Reading a nanobody's interface through single swaps

The target is the molybdopterin synthase sulfur carrier subunit from Bacillales.

Its sequence is: MNKVLLFAHLKEIAGQSSLEIDAAGQTVQSVRDTLVASLGNLDGVMIAVNEEFATDEIVIQAGDEIALIPPVSGG

The starting nanobody, numbered sequentially like the target and not by an antibody scheme, is: QLQLVESGGGLVQAGGSLRLSCTASGSTYAIGWFRQGPGKEREFVAYIIWRSGGTYYADSVKGRFTISRDNAKNTLYLQMNSLKSEDTAVYYCAAFVYDGYGAYDVWGKGTRVTVSS

A model of the two together, with the target as the first chain:
């Protein structure tokens, strides 16, 4: 399982500051695609994995912490 | 509660330089700068992830602005060079915080930058 930290408007859309997903073996791009249904368009949202900015080709491992860092303000 | 205090804003001629500072009272996940120009929505300028030091810039400021930090002073900087009139804005320091229980964002009150021609 992977914890996904939600900041700014993403936190407001989800109604909570984090999600739990099973993303082990998926790329960061695949995680974006999966989350569009619940969070809306994630183009331009920066993604960090274990506190490092990650490119879309990075493969998520079990236990990795994912952060969605929007390049726009939440308010 | 985390507090962010900006300074360094002012009036500067086009082509000039200015350095903004932001002092944080505690730990952050990521910290950076946003700005809001007259009649515009607030827009992203730059981020740094505190632990790794990784940086990310908006395309409009790449090559002109540099974000940096001083861990000993717990202070974030934005060096702004080759300033243009469209850089006129209130600049906000903003942080994303994760404390193990919750994720939230914190904002400073802003510092005004005016670029005159």
């Amino acid at each position: 399982m992977n914890k996904v930290l939600l900041f700014a408007h993403l936190k407001e859309i989800a109604g909570q500051s984090s999600l739990e997903i099973d993303a082990a073996g998926q790329t960061v791009q695949s995680v974006r695609d999966t989350l569009v249904a619940s969070l809306g368009n994630l183009d331009g949202v920066m993604i960090a994995v274990n506190e490092e900015f990650a490119t879309d080709e990075i493969v998520i491992q079990a236990g990795d912490e994912i952060a969605l860092i929007p390049p726009v303000s939440g308010g | 509660q985390l507090q962010l205090v900006e300074s360094g804003g002012g009036l500067v001629q086009a082509g000039g330089s200015l350095r903004l500072s932001c002092t944080a009272s505690g730990s952050t996940y990521a910290i950076g700068w946003f700005r809001q120009g007259p009649g515009k929505e607030r827009e992203f300028v730059a981020y740094i992830i505190w632990r790794s030091g990784g940086t990310y810039y908006a395309d409009s400021v790449k090559g002109r602005f540099t974000i940096s930090r001083d861990n000993a002073k717990n202070t974030l900087y934005l060096q702004m060079n080759s300033l243009k009139s469209e850089d006129t804005a209130v600049y906000y320091c903003a942080a994303f915080v994760y404390d193990g229980y919750g994720a939230y964002d914190v904002w400073g009150k802003g510092t005004r930058v005016t670029v005159s021609s």

All structures and effects on binding here are computed estimates, and none has been measured.

Does G54S help or harm binding, given that the binder's G54 only grazes the target's F53? It is predicted to help, and this mutant becomes the current lead. The serine rests against the target's E52 and forms hydrogen bonds with that residue and with the backbone of F53. Glycine has no side chain to offer, so a small hydroxyl that reaches these polar groups probably accounts for the gain.

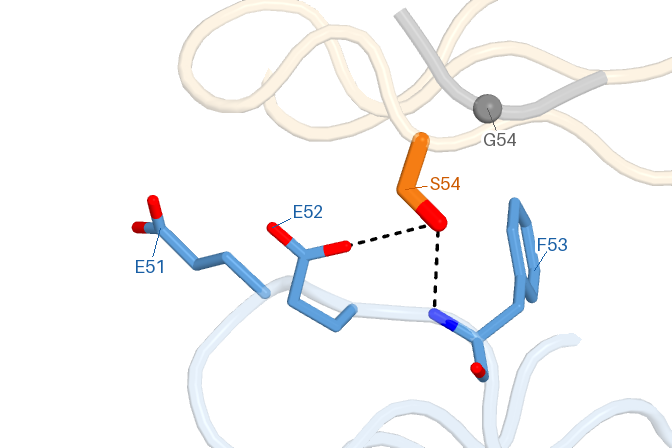
G54S is shown with the old residue in gray, the new side chain in orange and the target's E51, E52 and F53 in blue. Throughout, dashed lines are the polar contacts of just the one model drawn; the text follows the consensus of the predictions, so the two can differ.

Would G102D, which replaces a glycine at the fringe of the target's S17, make a weaker binder? Not weaker in the prediction, just about equivalent, so G102 stays. The aspartate forms a salt bridge with the target's K11 and a hydrogen bond with S17. These may only repay the cost of drawing a charged group away from water.

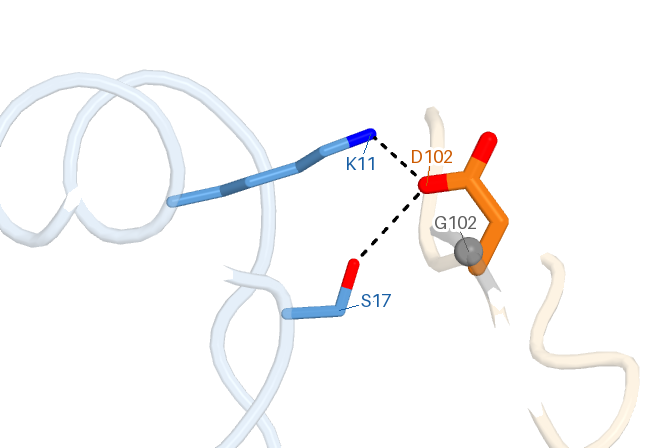
G102D is shown with the target's K11 and S17.

How would you rate G102N, which puts an uncharged amide on that same glycine beside the target's S17? Most likely neutral for predicted binding, and the swap is set aside. Asparagine makes no more of S17 than glycine does. Together with the aspartate, this suggests that a polar side chain here is tolerated but adds little.

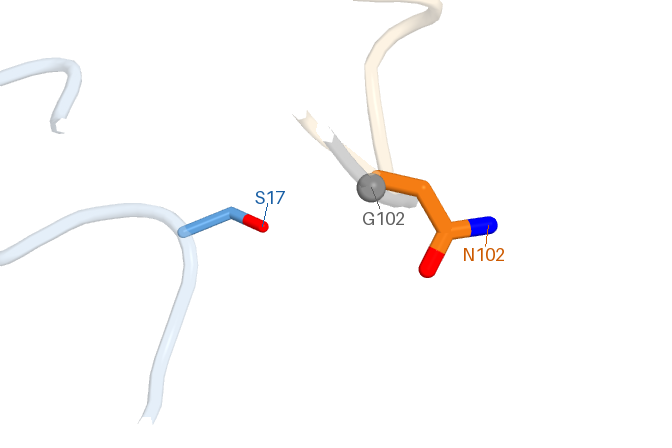
G102N is shown with the target's S17.

The binder's Y56 lies against the target's M46 and F53, so does Y56K help or harm? Neither, really, as modelled, and the current lead keeps its tyrosine. Lysine touches the same residues, presumably because the hydrocarbon stretch below its charged tip can stand in for the ring.

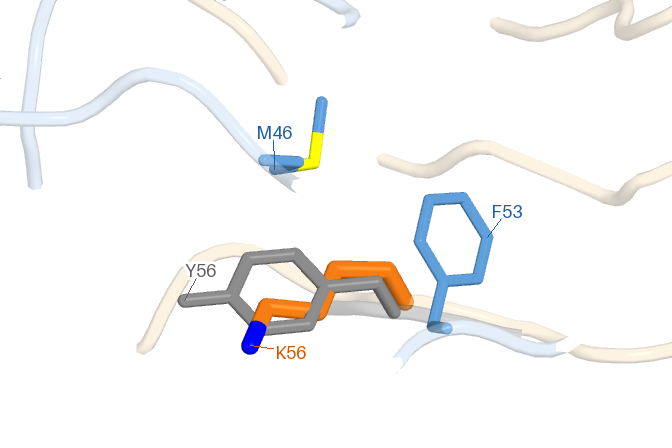
Y56K is shown with the target's M46 and F53.

Might S54R weaken binding, when the serine it replaces is hydrogen bonded to the target's E52 and the backbone of F53? Yes, a far weaker binder is predicted, and S54 stays. The mutant cannot be placed on the target with any certainty, so there are no new contacts to interpret. A positive charge near a glutamate sounds attractive, but arginine may simply be too large for the space that serine occupies.

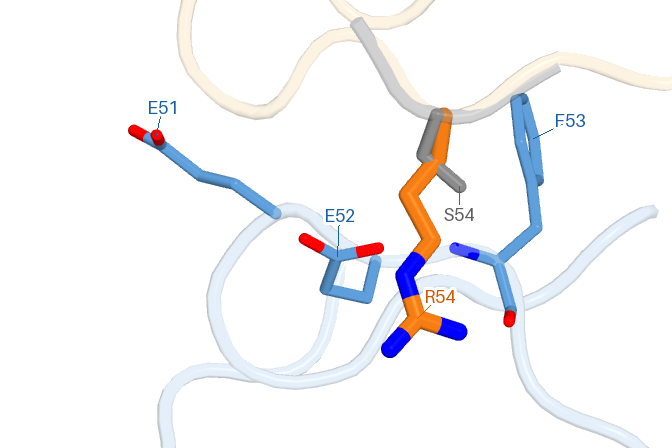
S54R, laid onto the pose of the earlier design, is shown with the target's E51, E52 and F53.

What rating would you give A30V, at an alanine that only just reaches the target's I69? Most likely beneficial, by the prediction, and V30 joins S54 in the current lead. Valine now sits against I69, probably because its extra methyl groups close a small hydrophobic gap. Elsewhere, the binder's Y47 gains a hydrogen bond to the backbone of the target's P70, and its Y98 meets the target's S17, so a subtle settling of the interface may contribute too.

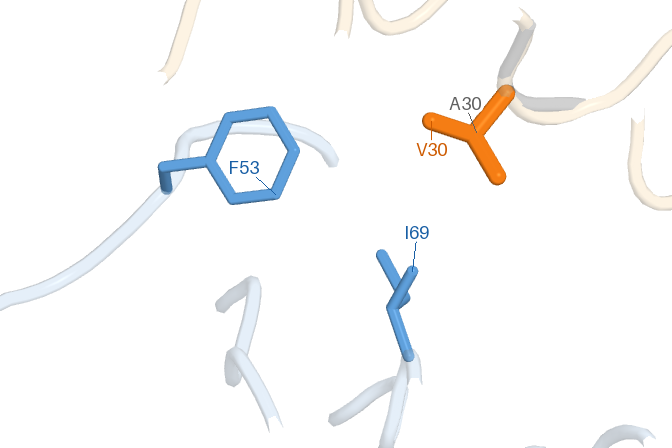
A30V is shown with the target's F53 and I69.

Is I49M a help or a harm, where the isoleucine lies along the target's E51, E52 and F53? Neither, to judge by the computed result, so I49 remains. Methionine keeps E51 and F53 but trades E52 for the target's I69, while the binder's Y98 slips off the target's S17. The flexible side chain seems to redistribute the packing without adding to it.

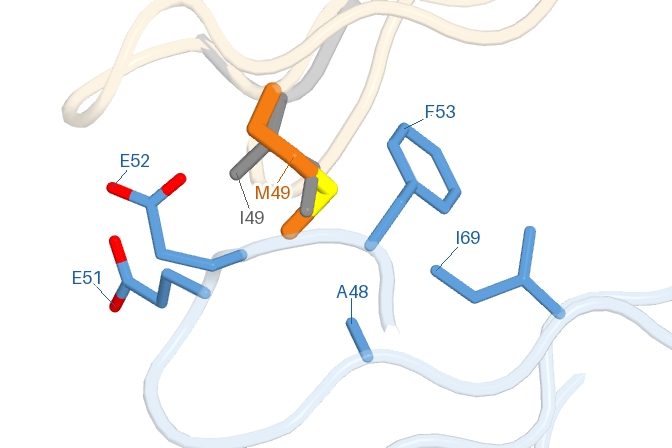
I49M is shown with the target's A48, E51, E52, F53 and I69.

Would you expect a weaker binder from T55E, at a threonine that skims the target's F53? Predicted binding is no weaker, merely similar, and T55 is kept. Glutamate is just as marginal a neighbor of F53 and finds no charged partner, which suggests that this side chain has little part in the interface.

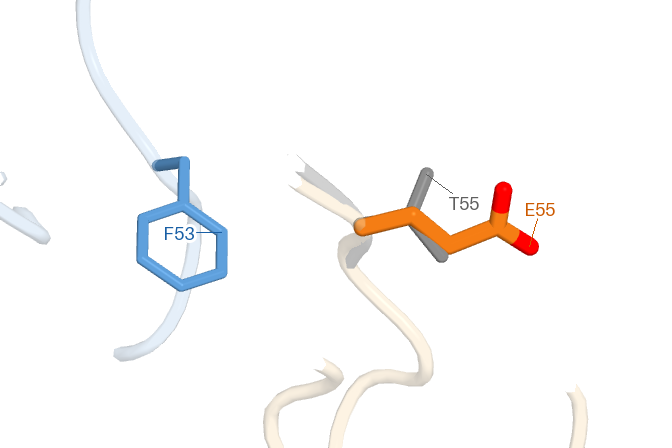
T55E is shown with the target's F53.

How does Y56V rate, with a short branched side chain replacing the ring that covers the target's M46 and F53? Its expected effect is neutral, and the current lead is unchanged. Valine still reaches both residues. Since tyrosine, lysine and valine all fare alike, some nonpolar surface may be all this position needs.

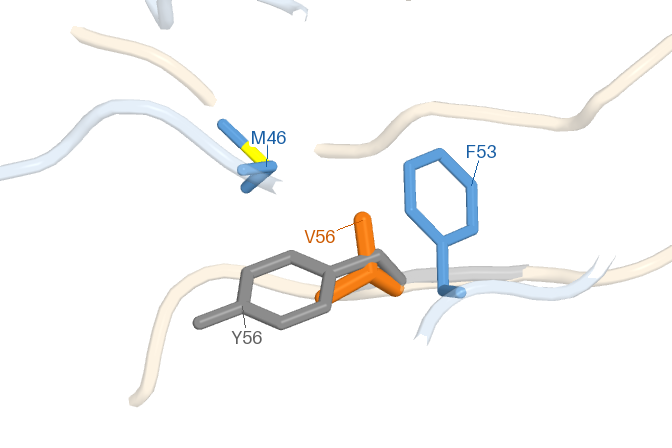
Y56V is shown with the target's M46 and F53.

Does V97Y help or harm, given that the valine has only a glancing contact with the target's F7? Neither, according to the prediction, so V97 stays. The larger tyrosine makes no better contact with F7, and the binder's neighboring Y98 loses its hydrogen bond to the target's K3. The added bulk apparently lies where the target cannot use it.

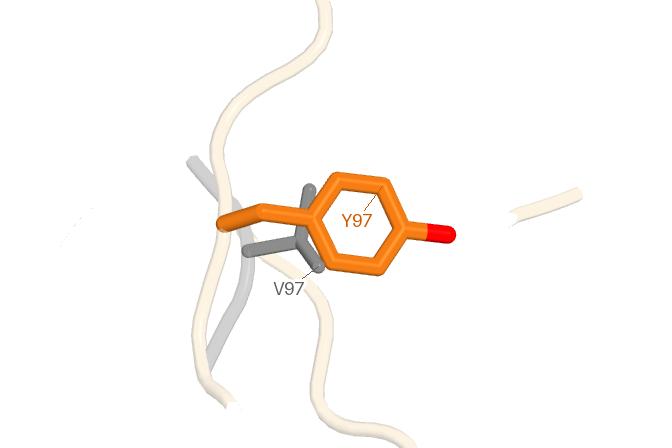
V97Y is shown with no target residue near enough to be drawn.

Does S54F make a weaker binder, by putting an aromatic ring in place of the serine that bonds to the target's E52 and the backbone of F53? Yes, much weaker as modelled, and the swap is dropped. Phenylalanine leans on the target's M46 and F53, but the serine's hydrogen bonds are gone. The binder's Y29, F44 and Y47 also lose their packing against the target's F7, M46 and F53, respectively. The ring probably nudges the two proteins out of alignment, which fits the idea that arginine is too bulky here as well.

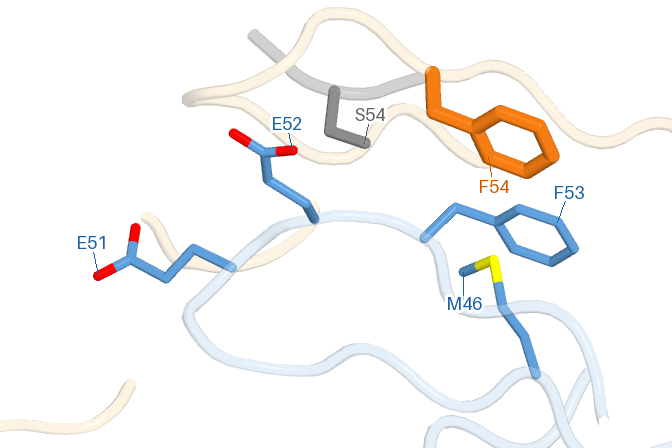
S54F is shown with the target's M46, E51, E52 and F53.

With V30 in place, how would you rate S54G, which returns the serine bonded to the target's E52 and F53 to the starting glycine? Most likely harmful to predicted binding, so the serine is retained. Glycine only brushes E52 and F53. The setback is smaller than with arginine or phenylalanine, plausibly because glycine gives up the hydrogen bonds without also crowding the site.

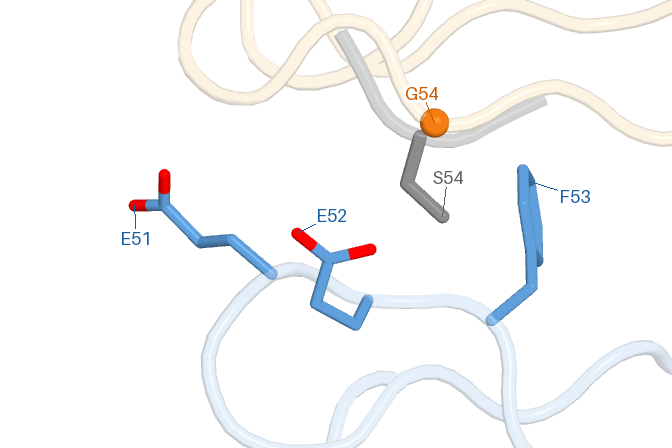
S54G is shown with the target's E51, E52 and F53.

The binder's Y47 touches the target's M46, F53 and I69 and hydrogen bonds to the backbone of P70, so does Y47I help or harm? It is predicted to harm, and Y47 stays. Isoleucine holds on to M46 and F53 but loses both I69 and the bond to P70. Being hydrophobic seems insufficient here, since tyrosine also supplies a long reach and a hydroxyl at its tip.

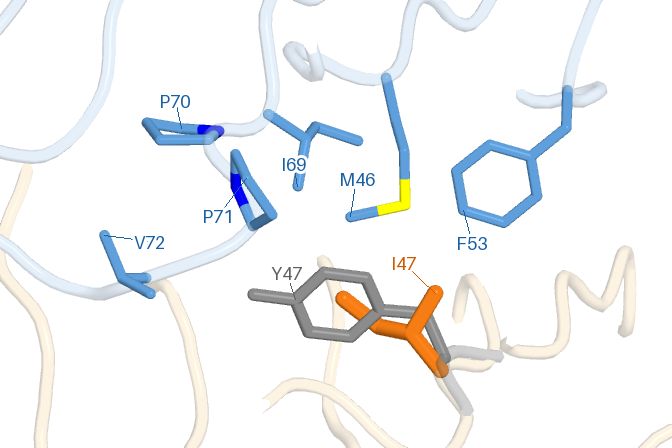
Y47I is shown with the target's M46, F53, I69, P70, P71 and V72.

Might I49L weaken binding, when it exchanges the isoleucine against the target's E51, E52 and F53 for an isomer? Yes, the computed result is a weaker binder, and I49 is kept. Leucine touches the same residues, so the contacts do not explain the loss. Its different branch point may fit less comfortably in a space to which unbranched methionine can adapt.

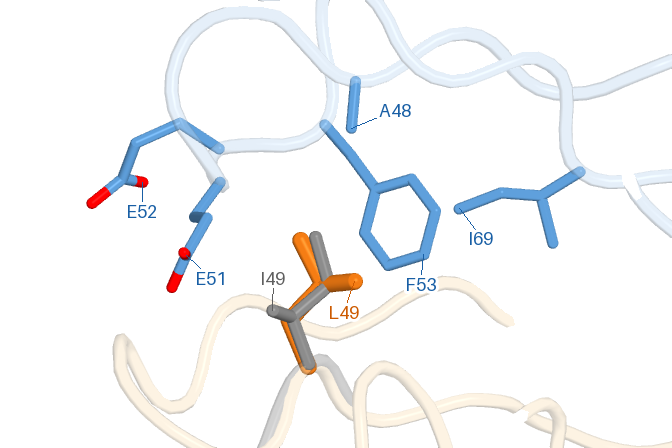
I49L is shown with the target's A48, E51, E52, F53 and I69.

What rating does R51D deserve, given that the binder's R51 rests on the target's E51 and forms a salt bridge with it in the current lead? Most likely neutral, as modelled, and the arginine remains. Aspartate removes the salt bridge and sets a negative charge near the glutamate, so the contacts alone would suggest a penalty. Perhaps water screens this pair well enough that neither attraction nor repulsion counts for much.

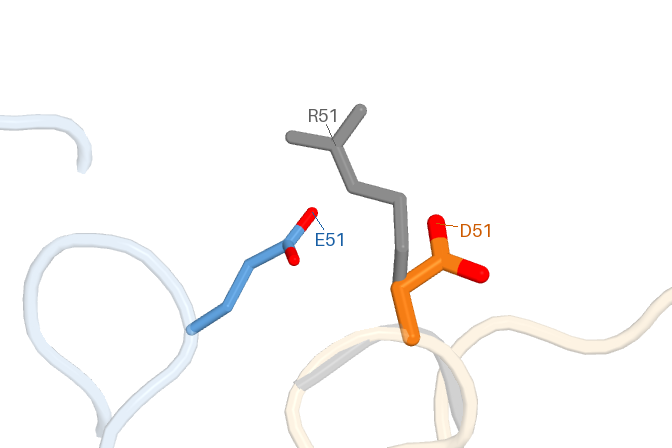
R51D is shown with the target's E51.

Does A103T help or harm, where the alanine touches the target's F7 and uses its own backbone to hydrogen bond with the target's K11? The prediction is that it helps, and T103 enters the current lead. Threonine keeps those contacts and adds a hydrogen bond to the backbone of the target's L6. It also nestles against the target's S17, bonding to it through both side chain and backbone. This small polar network appears to outweigh the packing that the binder's Y98 loses with the target's F7 and S17.

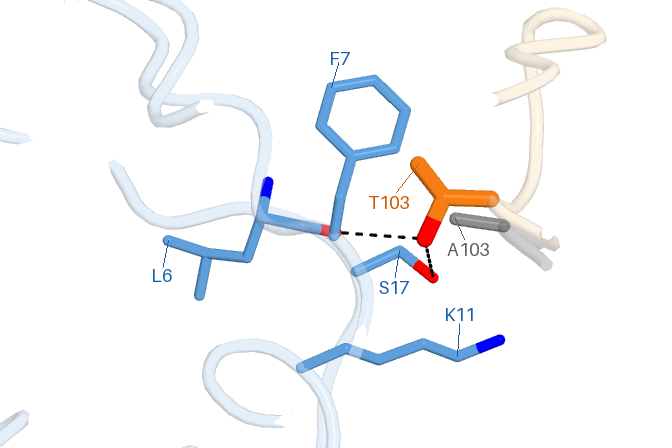
A103T is shown with the target's L6, F7, K11 and S17.

Would Y98T give a weaker binder, considering that the tyrosine hydrogen bonds to the target's K3 and lies against its L5? Not weaker, just comparable in the prediction, and Y98 stays. T98 makes no consistent contact with the target, and the binder's T103 loses its side-chain hydrogen bond to the target's S17. These interactions therefore seem dispensable, which hints that the benefit of T103 comes from its other contacts.

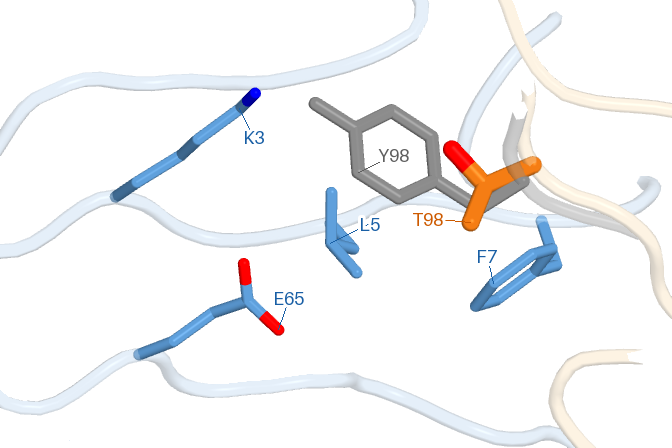
Y98T is shown with the target's K3, L5, F7 and E65.

The best design overall carries A30V/G54S/A103T. It is predicted to bind far better than the starting nanobody, although confidence in its modelled interface is only moderate.

Its sequence is: QLQLVESGGGLVQAGGSLRLSCTASGSTYVIGWFRQGPGKEREFVAYIIWRSGSTYYADSVKGRFTISRDNAKNTLYLQMNSLKSEDTAVYYCAAFVYDGYGTYDVWGKGTRVTVSS

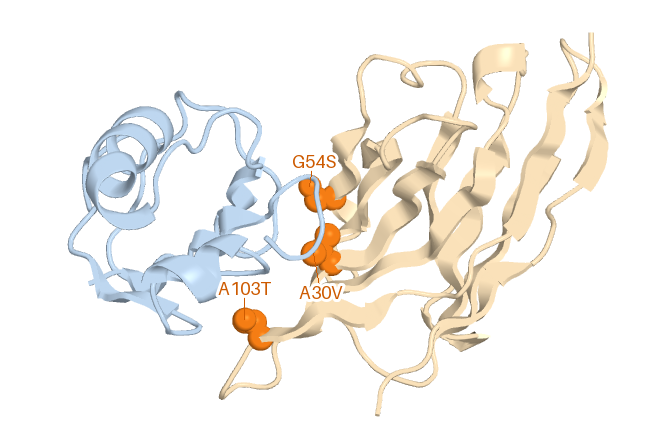
The whole complex is shown with the target in pale blue, the binder in pale orange and the side chains of A30V/G54S/A103T as orange spheres.

Against this target, the predictions favor a hydrophobic center flanked by short side chains that hydrogen bond to the target's backbone. Binder position 30 does better with valine against the target's I69, while position 47 prefers a tyrosine that spans the target's M46, F53 and I69 and reaches the backbone of P70. Position 49 accepts isoleucine or methionine. The binder's Y29, F34, F44, F96 and W107 supply further aromatic packing, though no mutant tests them. On the flanks, the favored residues are serine at 54, facing the target's E52 and F53, and threonine at 103, facing its L6, F7 and S17.

Binder positions 51, 55, 56, 97, 98 and 102 tolerate the swaps tried, and neither adding a salt bridge at 102 nor removing one at 51 noticeably shifts predicted binding. The predictions advise against isoleucine at 47, leucine at 49 and glycine at 54, and most strongly against a bulky side chain at 54.